# Tuning a nanobody against a HigA antitoxin

The surface this nanobody covered was a largely helical patch of a bacterial HigA family addiction module antidote protein. It combined oily phenylalanines and an exposed proline with negatively charged glutamates, offering both nonpolar surface and hydrogen-bond partners.

Target sequence: MSKRERVPVLPGEVLFSEFMEPFGLSQNALGRAIKVPPIRIHEIVRGKRALTPDTALRLSKFFCTTAEFWLGLQTGYDLGVAKNGLGVVLDDIKPLPGAVERLKKGVPSAHANDGTDVASHRRLKSKQAA

Starting nanobody: QVQLQESGGGLVQAGGSLRLSCAASGRSLSEFAVAWFRQTPGKEREFVAAISRIYGGTLYADSVKGRLTISRGNAKNTVSLQMNVLKPDDTAVYYCAALEKGGGGKYQYWGQGTQVTVSS

Predicted starting complex, target first:
């Protein structure tokens, strides 16, 4: 079960490698630009601090992204960590009888689909993230 | 471990266009952020444009905003710099550079450069 052992991608790693390194932004410069102490940026990049809605809004303004982009990264990370920590515990949870059918109809429409993309979030990545 | 080769430079009249290309061998450019720099004799190398590794975000120097466009050519393992409305001040040797994830913002791999000359 290799997925249990995957290291989730840190939001700070994305911030650093996609938005800071290519553009030559130091942690101090970014902190000044979004009006936060540089230690906040440092801790986010190092994975010692969560990327909160406050930080997401500031980053979205500066980088011209959505705040949801940043929070999606944090949510994806948190979900990955939780899945690794729960491991096989989730396998012992049985679906509510009939719930799979409801989830297939969970997208608001007159004609529900088979539910191949039910409640799951699509992570913002690659060209789709723009 | 990745080799970069620029092409597309040359002589062009002011107001004209050129398209520079940066081709990579050895590794895929999808592994790197890619930037263009330029240098005129007697001056420091100047940042021109960059494109990020995964999300394709771009940044341009103020002196070239609205005239130059950086883009990836996924099928050809290339990155291009479309240069429009060229000015004599754009005359320089243009370098392609690649930044490996975690490289600290210091571009590690460089091409040999291609000369762009804009006549008035």
């Amino acid at each position: 079960m290799s997925k249990r052992e995957r290291v989730p991608v840190l939001p700070g790693e994305v911030l650093f490698s996609e938005f800071m390194e290519p553009f030559g932004l130091s942690q101090n410069a970014l902190g000044r630009a979004i009006k936060v102490p540089p230690i906040r940026i440092h801790e986010i990049v190092r994975g010692k601090r969560a990327l909160t809605p406050d930080t997401a809004l500031r980053l979205s303004k500066f980088f011209c992204t959505t705040a949801e982009f940043w929070l999606g990264l944090q949510t994806g990370y948190d979900l990955g960590v939780a899945k690794n920590g729960l491991g096989v515990v989730l396998d012992d949870i049985k679906p509510l009888p009939g719930a799979v059918e409801r989830l297939k109809k969970g997208v608001p429409s007159a004609h529900a689909n088979d539910g191949t993309d039910v409640a799951s979030h699509r992570r913002l990545k690659s060209k789709q993230a723009a | 471990q990745v080799q970069l080769q620029e092409s597309g430079g040359g002589l062009v009249q002011a107001g004209g266009s050129l398209r520079l290309s940066c081709a990579a061998s050895g590794r895929s450019l999808s592994e790197f952020a890619v930037a263009w720099f330029r240098q005129t004799p007697g001056k420091e190398r100047e940042f021109v444009a960059a494109i990020s590794r995964i999300y394709g975000g771009t940044l341009y120097a103020d002196s070239v905003k609205g005239r130059l466009t950086i883009s990836r050519g996924n099928a050809k393992n290339t990155v291009s710099l479309q240069m429009n409305v060229l000015k004599p001040d754009d005359t320089a040797v243009y370098y392609c550079a690649a930044l490996e994830k975690g490289g600290g913002g210091k571009y590690q791999y460089w091409g040999q450069g291609t000369q762009v000359t804009v006549s008035s």

Residues are numbered sequentially along each chain, without an antibody numbering scheme. All structures and binding effects described here were computed, and none was measured in a laboratory.

At the start, the nanobody's CDR2 loop lay against target Val14, Glu18, Phe23 and Phe69. CDR1 touched target Pro22, while CDR3 reached Glu13, Glu21 and Pro22. A script chose the mutations, all in the nanobody, and each mutant was compared with the current lead, the best design up to that point.

## Tyr55→Leu and Gly105→Ala

Tyr55 in CDR2 rested against target Val14, Glu18 and Phe69, with a backbone hydrogen bond to Glu18. Gly105 in CDR3 only grazed target Glu21. The mutant scored far below the starting design and could not be placed reliably on the target. Losing the aromatic ring or stiffening the glycine-rich loop might have been responsible.

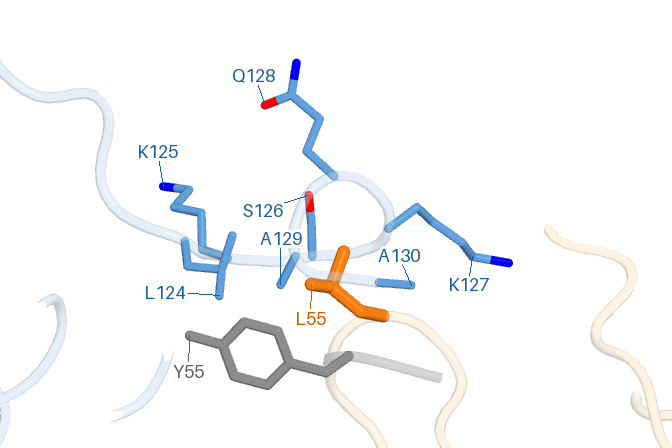
Tyr55→Leu overlaid on the earlier pose near target residues Leu124 to Ala130, with the old side chain gray, the new one orange and the target blue. Dashes in these pictures mark polar contacts in a single prediction; the description keeps to bonds found in a majority of the models.

## Gly105→Arg and Tyr107→Phe

In CDR3, Gly105 lay at the fringe of target Glu21, and Tyr107 hydrogen-bonded to the backbone of target Pro22. Together, these mutations were predicted to be very harmful, and no dependable binding arrangement emerged. Phenylalanine lacks tyrosine's hydrogen-bonding hydroxyl, but putting a bulky arginine in place of glycine could have mattered just as much.

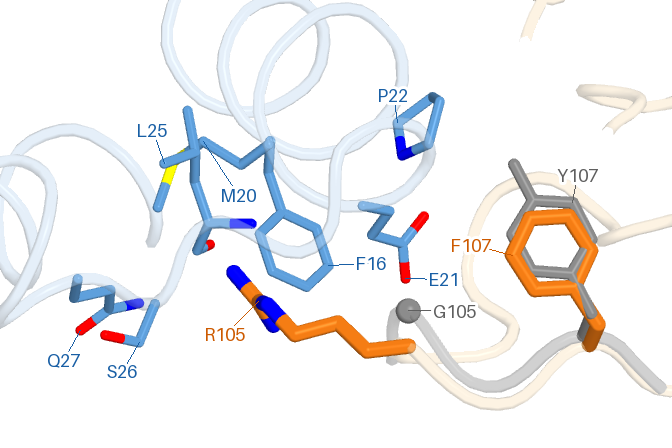
Gly105→Arg and Tyr107→Phe overlaid on the earlier pose near target Met20, Glu21, Pro22 and Leu25.

## Glu100→Ser

Glu100 in CDR3 had only marginal contact with target Glu21. Serine here was expected to reduce affinity sharply, and the position of the nanobody became uncertain. The contacts did not explain this, although the glutamate may have helped shape its own loop.

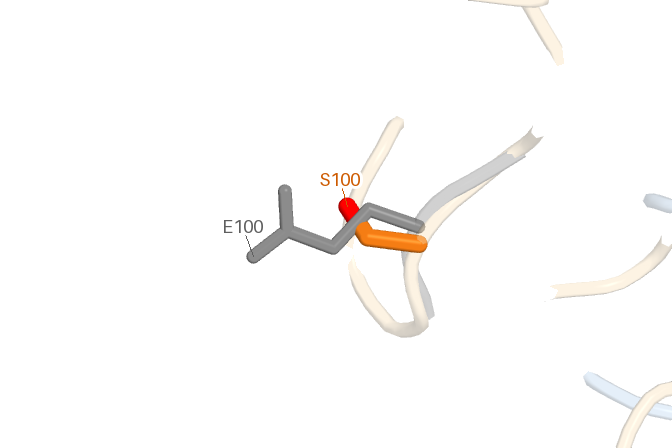
Glu100→Ser overlaid on the earlier pose, with no target residue close enough to be drawn.

## Leu59→Met

Leu59 in CDR2 leaned on the ring of target Phe23. The methionine mutant was predicted to bind more tightly and became the current lead. Met59 kept the same partner while the nanobody shifted on the target. A flexible, unbranched side chain may have eased that adjustment, though no new contact accounted for the gain.

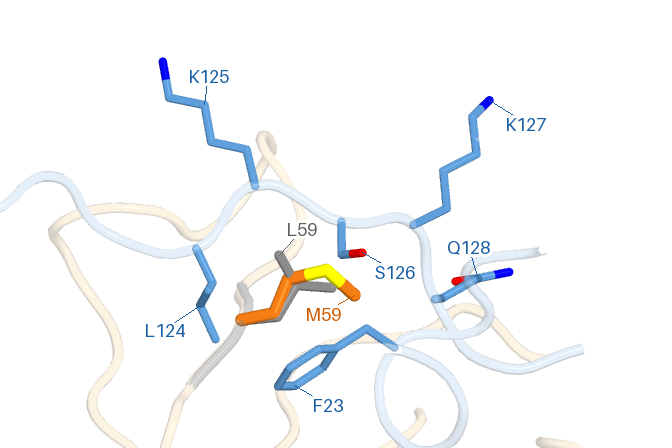
Leu59→Met near target Phe23 and Leu124 to Gln128, with the old binder overlaid on the new pose.

## Ser52→Asn and Tyr55→His

Both CDR2 residues touched and hydrogen-bonded to target Glu18, and Tyr55 also covered target Val14 and Phe69. This pair scored below the current lead.

In a shifted pose, Asn52 bonded to the backbone of Glu18 and reached target Phe23, but His55 found no stable partner. Nanobody Ile54 gained contact with Phe69 while losing its backbone bond to Glu18, and Gly103 lost its bond to target Glu21. The losses apparently outweighed the gains.

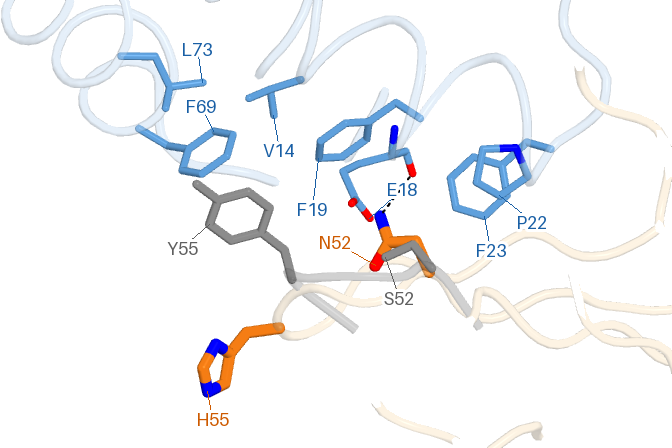
Ser52→Asn and Tyr55→His among target Val14, Glu18, Phe19, Phe23 and Phe69.

## Tyr55→Phe and Tyr107→Asn

Tyr55 spanned target Val14, Glu18 and Phe69, while Tyr107 bonded to the backbone of target Pro22. The mutant was predicted to bind much more weakly.

Phe55 kept those neighbors and added target Phe19, but lost the backbone bond to Glu18. Asn107 made no lasting contact, and as the nanobody moved, its Ala33 left Pro22 for Phe23. Letting go of the proline was a plausible cause, though neither mutation was isolated.

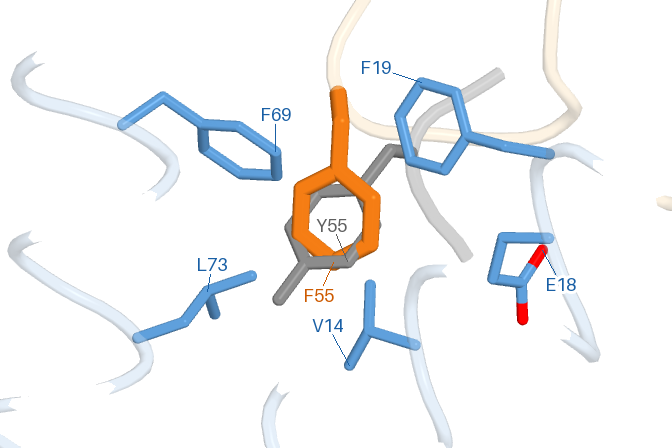
Tyr55→Phe beside target Val14, Glu18, Phe19 and Phe69.

## Tyr55→Glu and Leu99→Phe

Tyr55 sat against target Val14, Glu18 and Phe69, and Leu99 in CDR3 lay along target Glu21. The combination was expected to enhance affinity, and both mutations entered the current lead.

The pose shifted, bringing Glu55 against target Thr65 and Phe69, with a hydrogen bond to Thr66. Phe99 covered target Pro22 as well as Glu21, a sensible pairing because aromatic rings stack well on proline. Nanobody Ser52 moved from target Glu18 to Phe19 and Phe23, while Arg53 traded a backbone bond to Glu18 for a salt bridge. Either mutation could have driven the improvement.

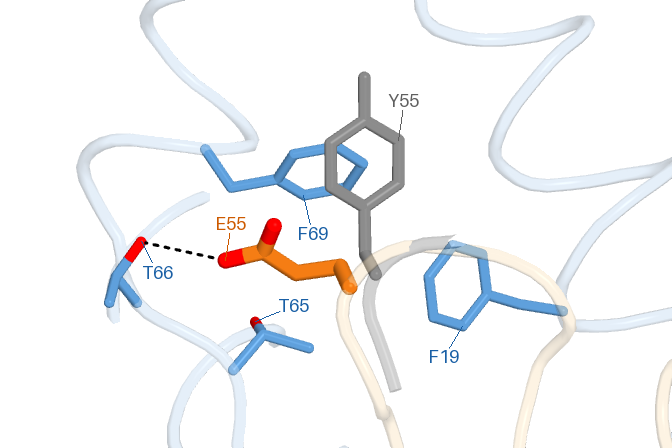
Tyr55→Glu near target Phe19, Thr65, Thr66 and Phe69, with the old binder overlaid on the new pose.

## Ala50→Leu and Glu55→Met

Ala50 in CDR2 touched target Phe23, and Glu55 met target Thr65, Thr66 and Phe69. With both replaced, the design scored far below the current lead.

Leu50 contacted target Phe19 and Phe23, while Met55 lay against Phe69, Gly72 and Leu73. The nanobody shifted, separating its Ala33 from target Pro22 and its Ser52 from Phe23. Leucine may have been too large for the space, and methionine could not keep the bond to Thr66.

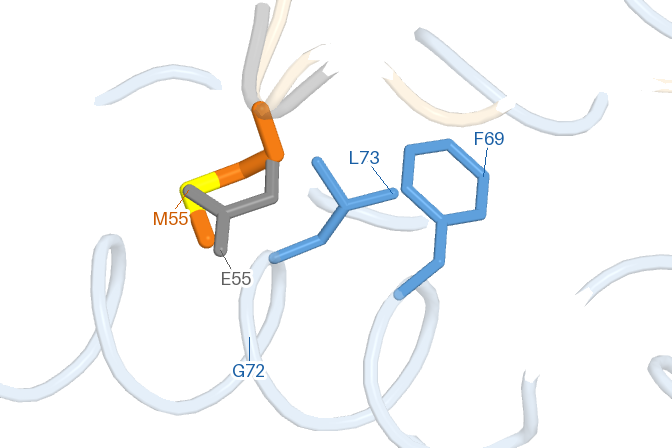
Glu55→Met near target Phe69, Gly72 and Leu73, with the old binder overlaid on the new pose.

## Met59→Leu

By this point, Met59 was nestled against target Phe23, Leu25 and Phe62. Restoring leucine was predicted to be harmless, with essentially no change, and methionine stayed in the current lead. Leucine reached the same partners, suggesting that methionine's earlier advantage depended on the pose or surrounding sequence.

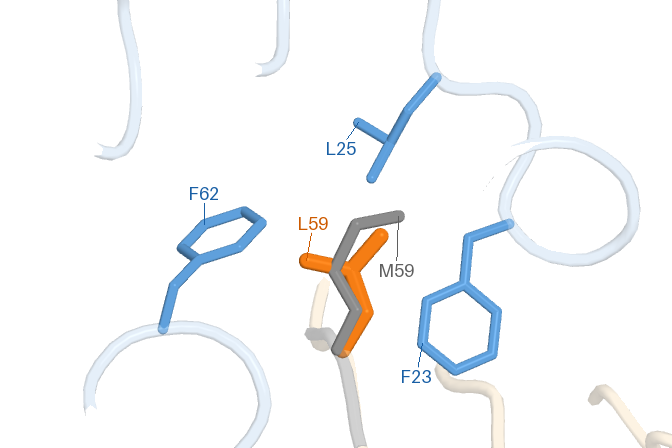
Met59→Leu against target Phe23, Leu25 and Phe62.

## Ala33→Gly and Ser52→Asp

Ala33 in CDR1 touched target Pro22, and Ser52 was tucked against target Phe19 and Phe23. A large drop in affinity was expected for this mutant, which had no trustworthy pose. Glycine removed the methyl group facing the proline, while aspartate brought negative charge to an oily spot near target Glu18. Either could have been costly.

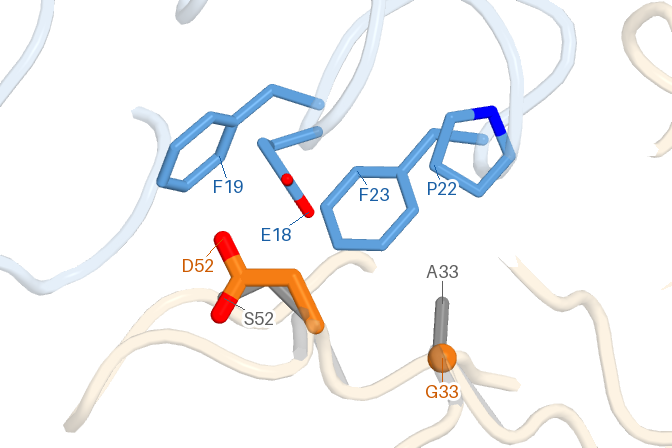
Ala33→Gly and Ser52→Asp overlaid on the earlier pose near target Glu18, Phe19, Pro22 and Phe23.

## Arg53→Tyr and Gly56→Asp

In CDR2, Arg53 formed a salt bridge with target Glu18, and Gly56 skimmed target Phe63 and Cys64. These mutations were predicted to be strongly harmful, leaving the complex poorly defined. Removing a positive charge and adding a negative one probably suited this acidic surface badly, and the loop may also have needed glycine's flexibility.

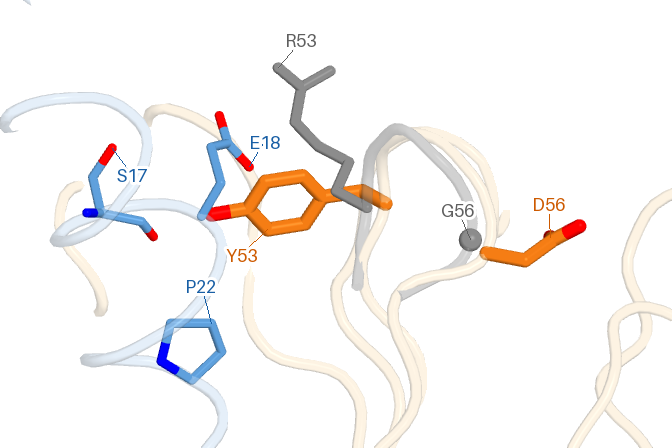
Arg53→Tyr and Gly56→Asp overlaid on the earlier pose near target Ser17, Glu18 and Pro22.

## Glu55→Gly and Phe99→Tyr

Glu55 touched target Thr65 and Phe69 and bonded to Thr66, while Phe99 covered target Glu21 and Pro22. This mutant scored above the current lead and replaced it, with both mutations carried forward.

Tyr99 kept the ring contacts and added a hydrogen bond to Glu21. Gly55 merely brushed Thr65 and Phe69, nanobody Ile54 lost target Phe19, and Met59 lost Phe62. The new bond was an appealing explanation, but glycine might also have relaxed CDR2.

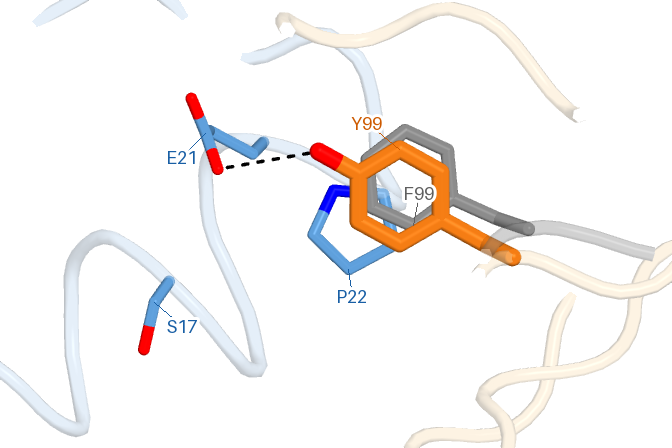
Phe99→Tyr beside target Ser17, Glu21 and Pro22.

## Gly104→Asn

Gly104 in CDR3, originally backbone-bonded to target Glu21, now made only glancing contact with it. The asparagine mutant scored about level with the current lead and was not kept. Asn104 was equally peripheral, so its amide probably had little to contribute.

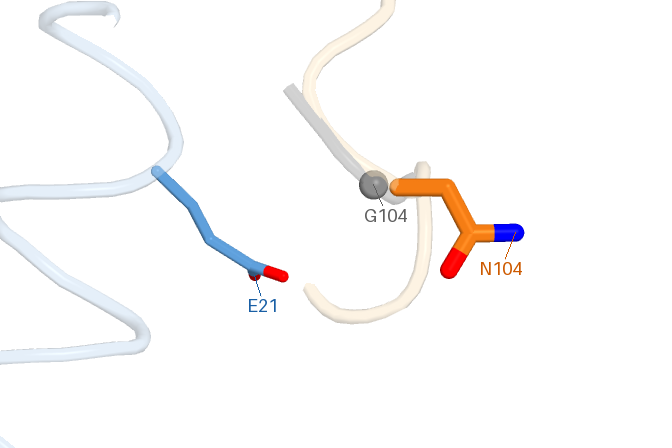
Gly104→Asn near target Glu21.

## Gly55→Phe

Gly55 hardly engaged target Thr65 and Phe69. With phenylalanine in its place, the nanobody was predicted to bind more weakly.

The ring settled against target Thr65, Thr66 and Phe69, while nanobody Ile54 regained Phe19 and Met59 regained Phe62. The added contacts did not explain the decline. In this background, glycine's backbone freedom may have been worth more than extra buried surface.

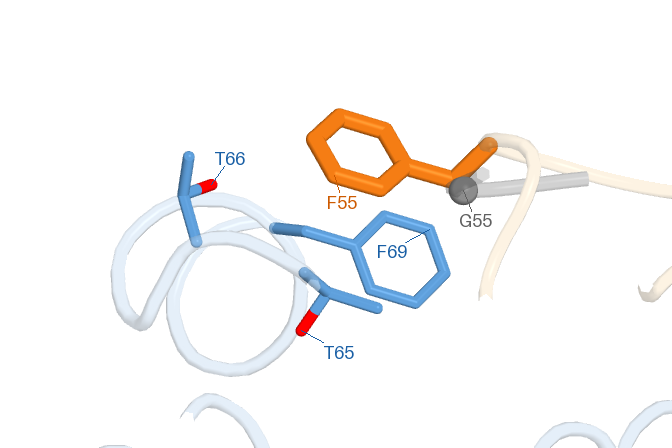
Gly55→Phe against target Thr65, Thr66 and Phe69.

## Ser52→Tyr

Ser52 fitted closely against target Phe19 and Phe23. Tyrosine was expected to reduce affinity greatly. It contacted target Glu18, Phe19 and Phe63 but no longer Phe23, and nanobody Met59 lost Leu25 while gaining Phe62. The large ring probably disturbed a snug fit, despite its aromatic neighbors.

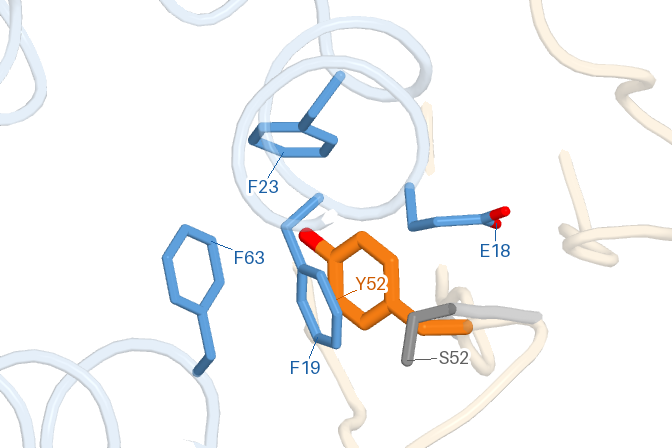
Ser52→Tyr among target Glu18, Phe19, Phe23 and Phe63.

## Gly55→Ile and Tyr99→Asp

Gly55 lay lightly beside target Thr65 and Phe69, while Tyr99 covered target Pro22 and bonded to Glu21. The resulting design scored far below the current lead, and its placement was unreliable. Aspartate removed the ring and probably repelled Glu21, while branched isoleucine may have constrained CDR2.

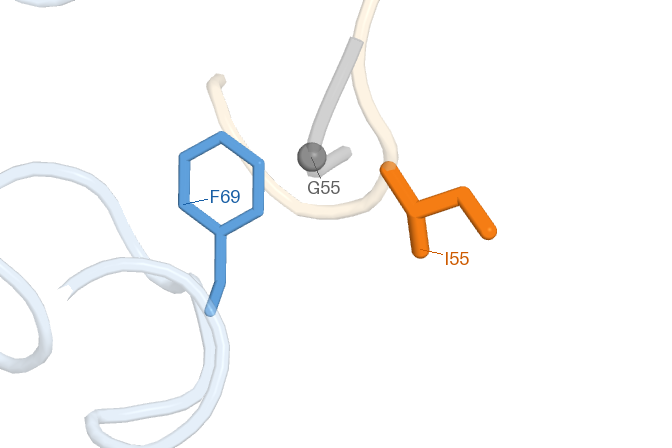
Gly55→Ile overlaid on the earlier pose near target Phe69.

## Gly57→Ile and Tyr107→Val

Gly57 in CDR2 bordered target Phe19, Phe23, Phe63 and Thr65 with little direct contact. Tyr107 both rested on target Pro22 and bonded to its backbone. Much weaker binding was predicted, and no convincing complex formed. Isoleucine may have crowded the phenylalanines, while valine offered neither tyrosine's ring nor its hydroxyl.

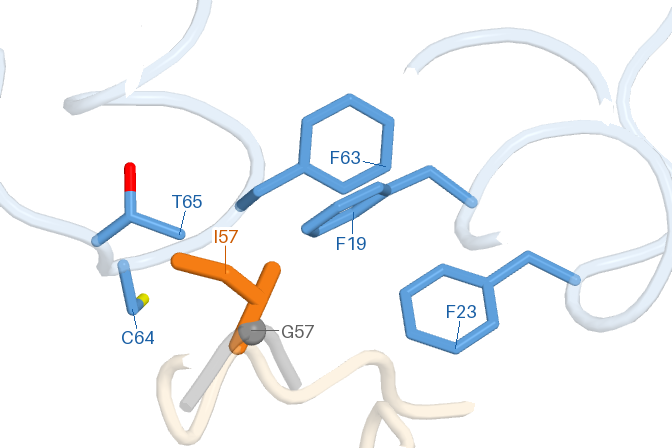
Gly57→Ile overlaid on the earlier pose near target Phe19, Phe23, Phe63, Cys64 and Thr65.

## Gly102→Ala

Gly102 in CDR3 sat at the edge of target Glu21. Alanine was predicted to be harmless but no more helpful, so glycine remained. The contact stayed faint, suggesting room for a methyl group but little for it to do.

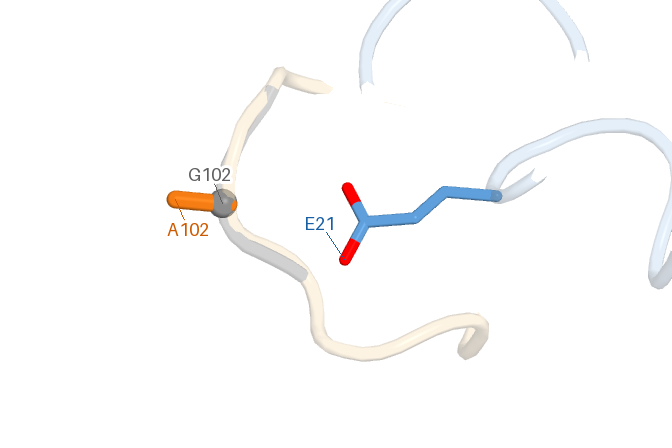
Gly102→Ala near target Glu21.

## The design with Tyr55→Gly, Leu59→Met and Leu99→Tyr

The best design overall carried these three changes from the start. It scored far above the starting nanobody, and its interface was predicted with confidence.

Final nanobody: QVQLQESGGGLVQAGGSLRLSCAASGRSLSEFAVAWFRQTPGKEREFVAAISRIGGGTMYADSVKGRLTISRGNAKNTVSLQMNVLKPDDTAVYYCAAYEKGGGGKYQYWGQGTQVTVSS

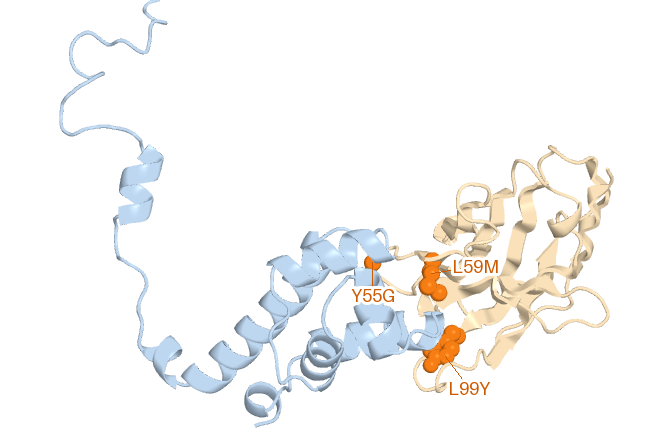
The whole final complex, with the target pale blue, the binder pale orange and side chains that differ from the start shown as orange spheres.

## What this target wants from a binder

The predictions favored aromatic side chains with hydroxyls around target Glu21 and Pro22. Nanobody Tyr99 covered both and bonded to Glu21, while Tyr107 met the proline and its backbone, with Ala33 alongside. Every mutant lacking Tyr107 scored far lower, although each carried another mutation too.

Against target Phe19 and Phe23, the predictions favored small residues, Ala50 and Ser52, with a medium hydrophobic residue at nanobody position 59 reaching Phe23 and Leu25. Methionine and leucine scored alike there once the pose had shifted. Target Glu18 was paired with positively charged Arg53 and with nonpolar Ile54, which also touched Phe69. Nanobody Thr58 added a backbone-to-backbone hydrogen bond with target Phe63, and Lys101 rested against Ser17.

The clearest changes to avoid, each tested alone, were a large ring at nanobody position 52, phenylalanine in place of Gly55, and serine in place of Glu100. Paired mutations also argued, less directly, against bulk at positions 50 and 57 and against aspartate at 52, 56 or 99. Overall, the predictions favored a compact, glycine-rich CDR2 against the phenylalanines and tyrosines around the proline, and extra contacts alone did not ensure a better design.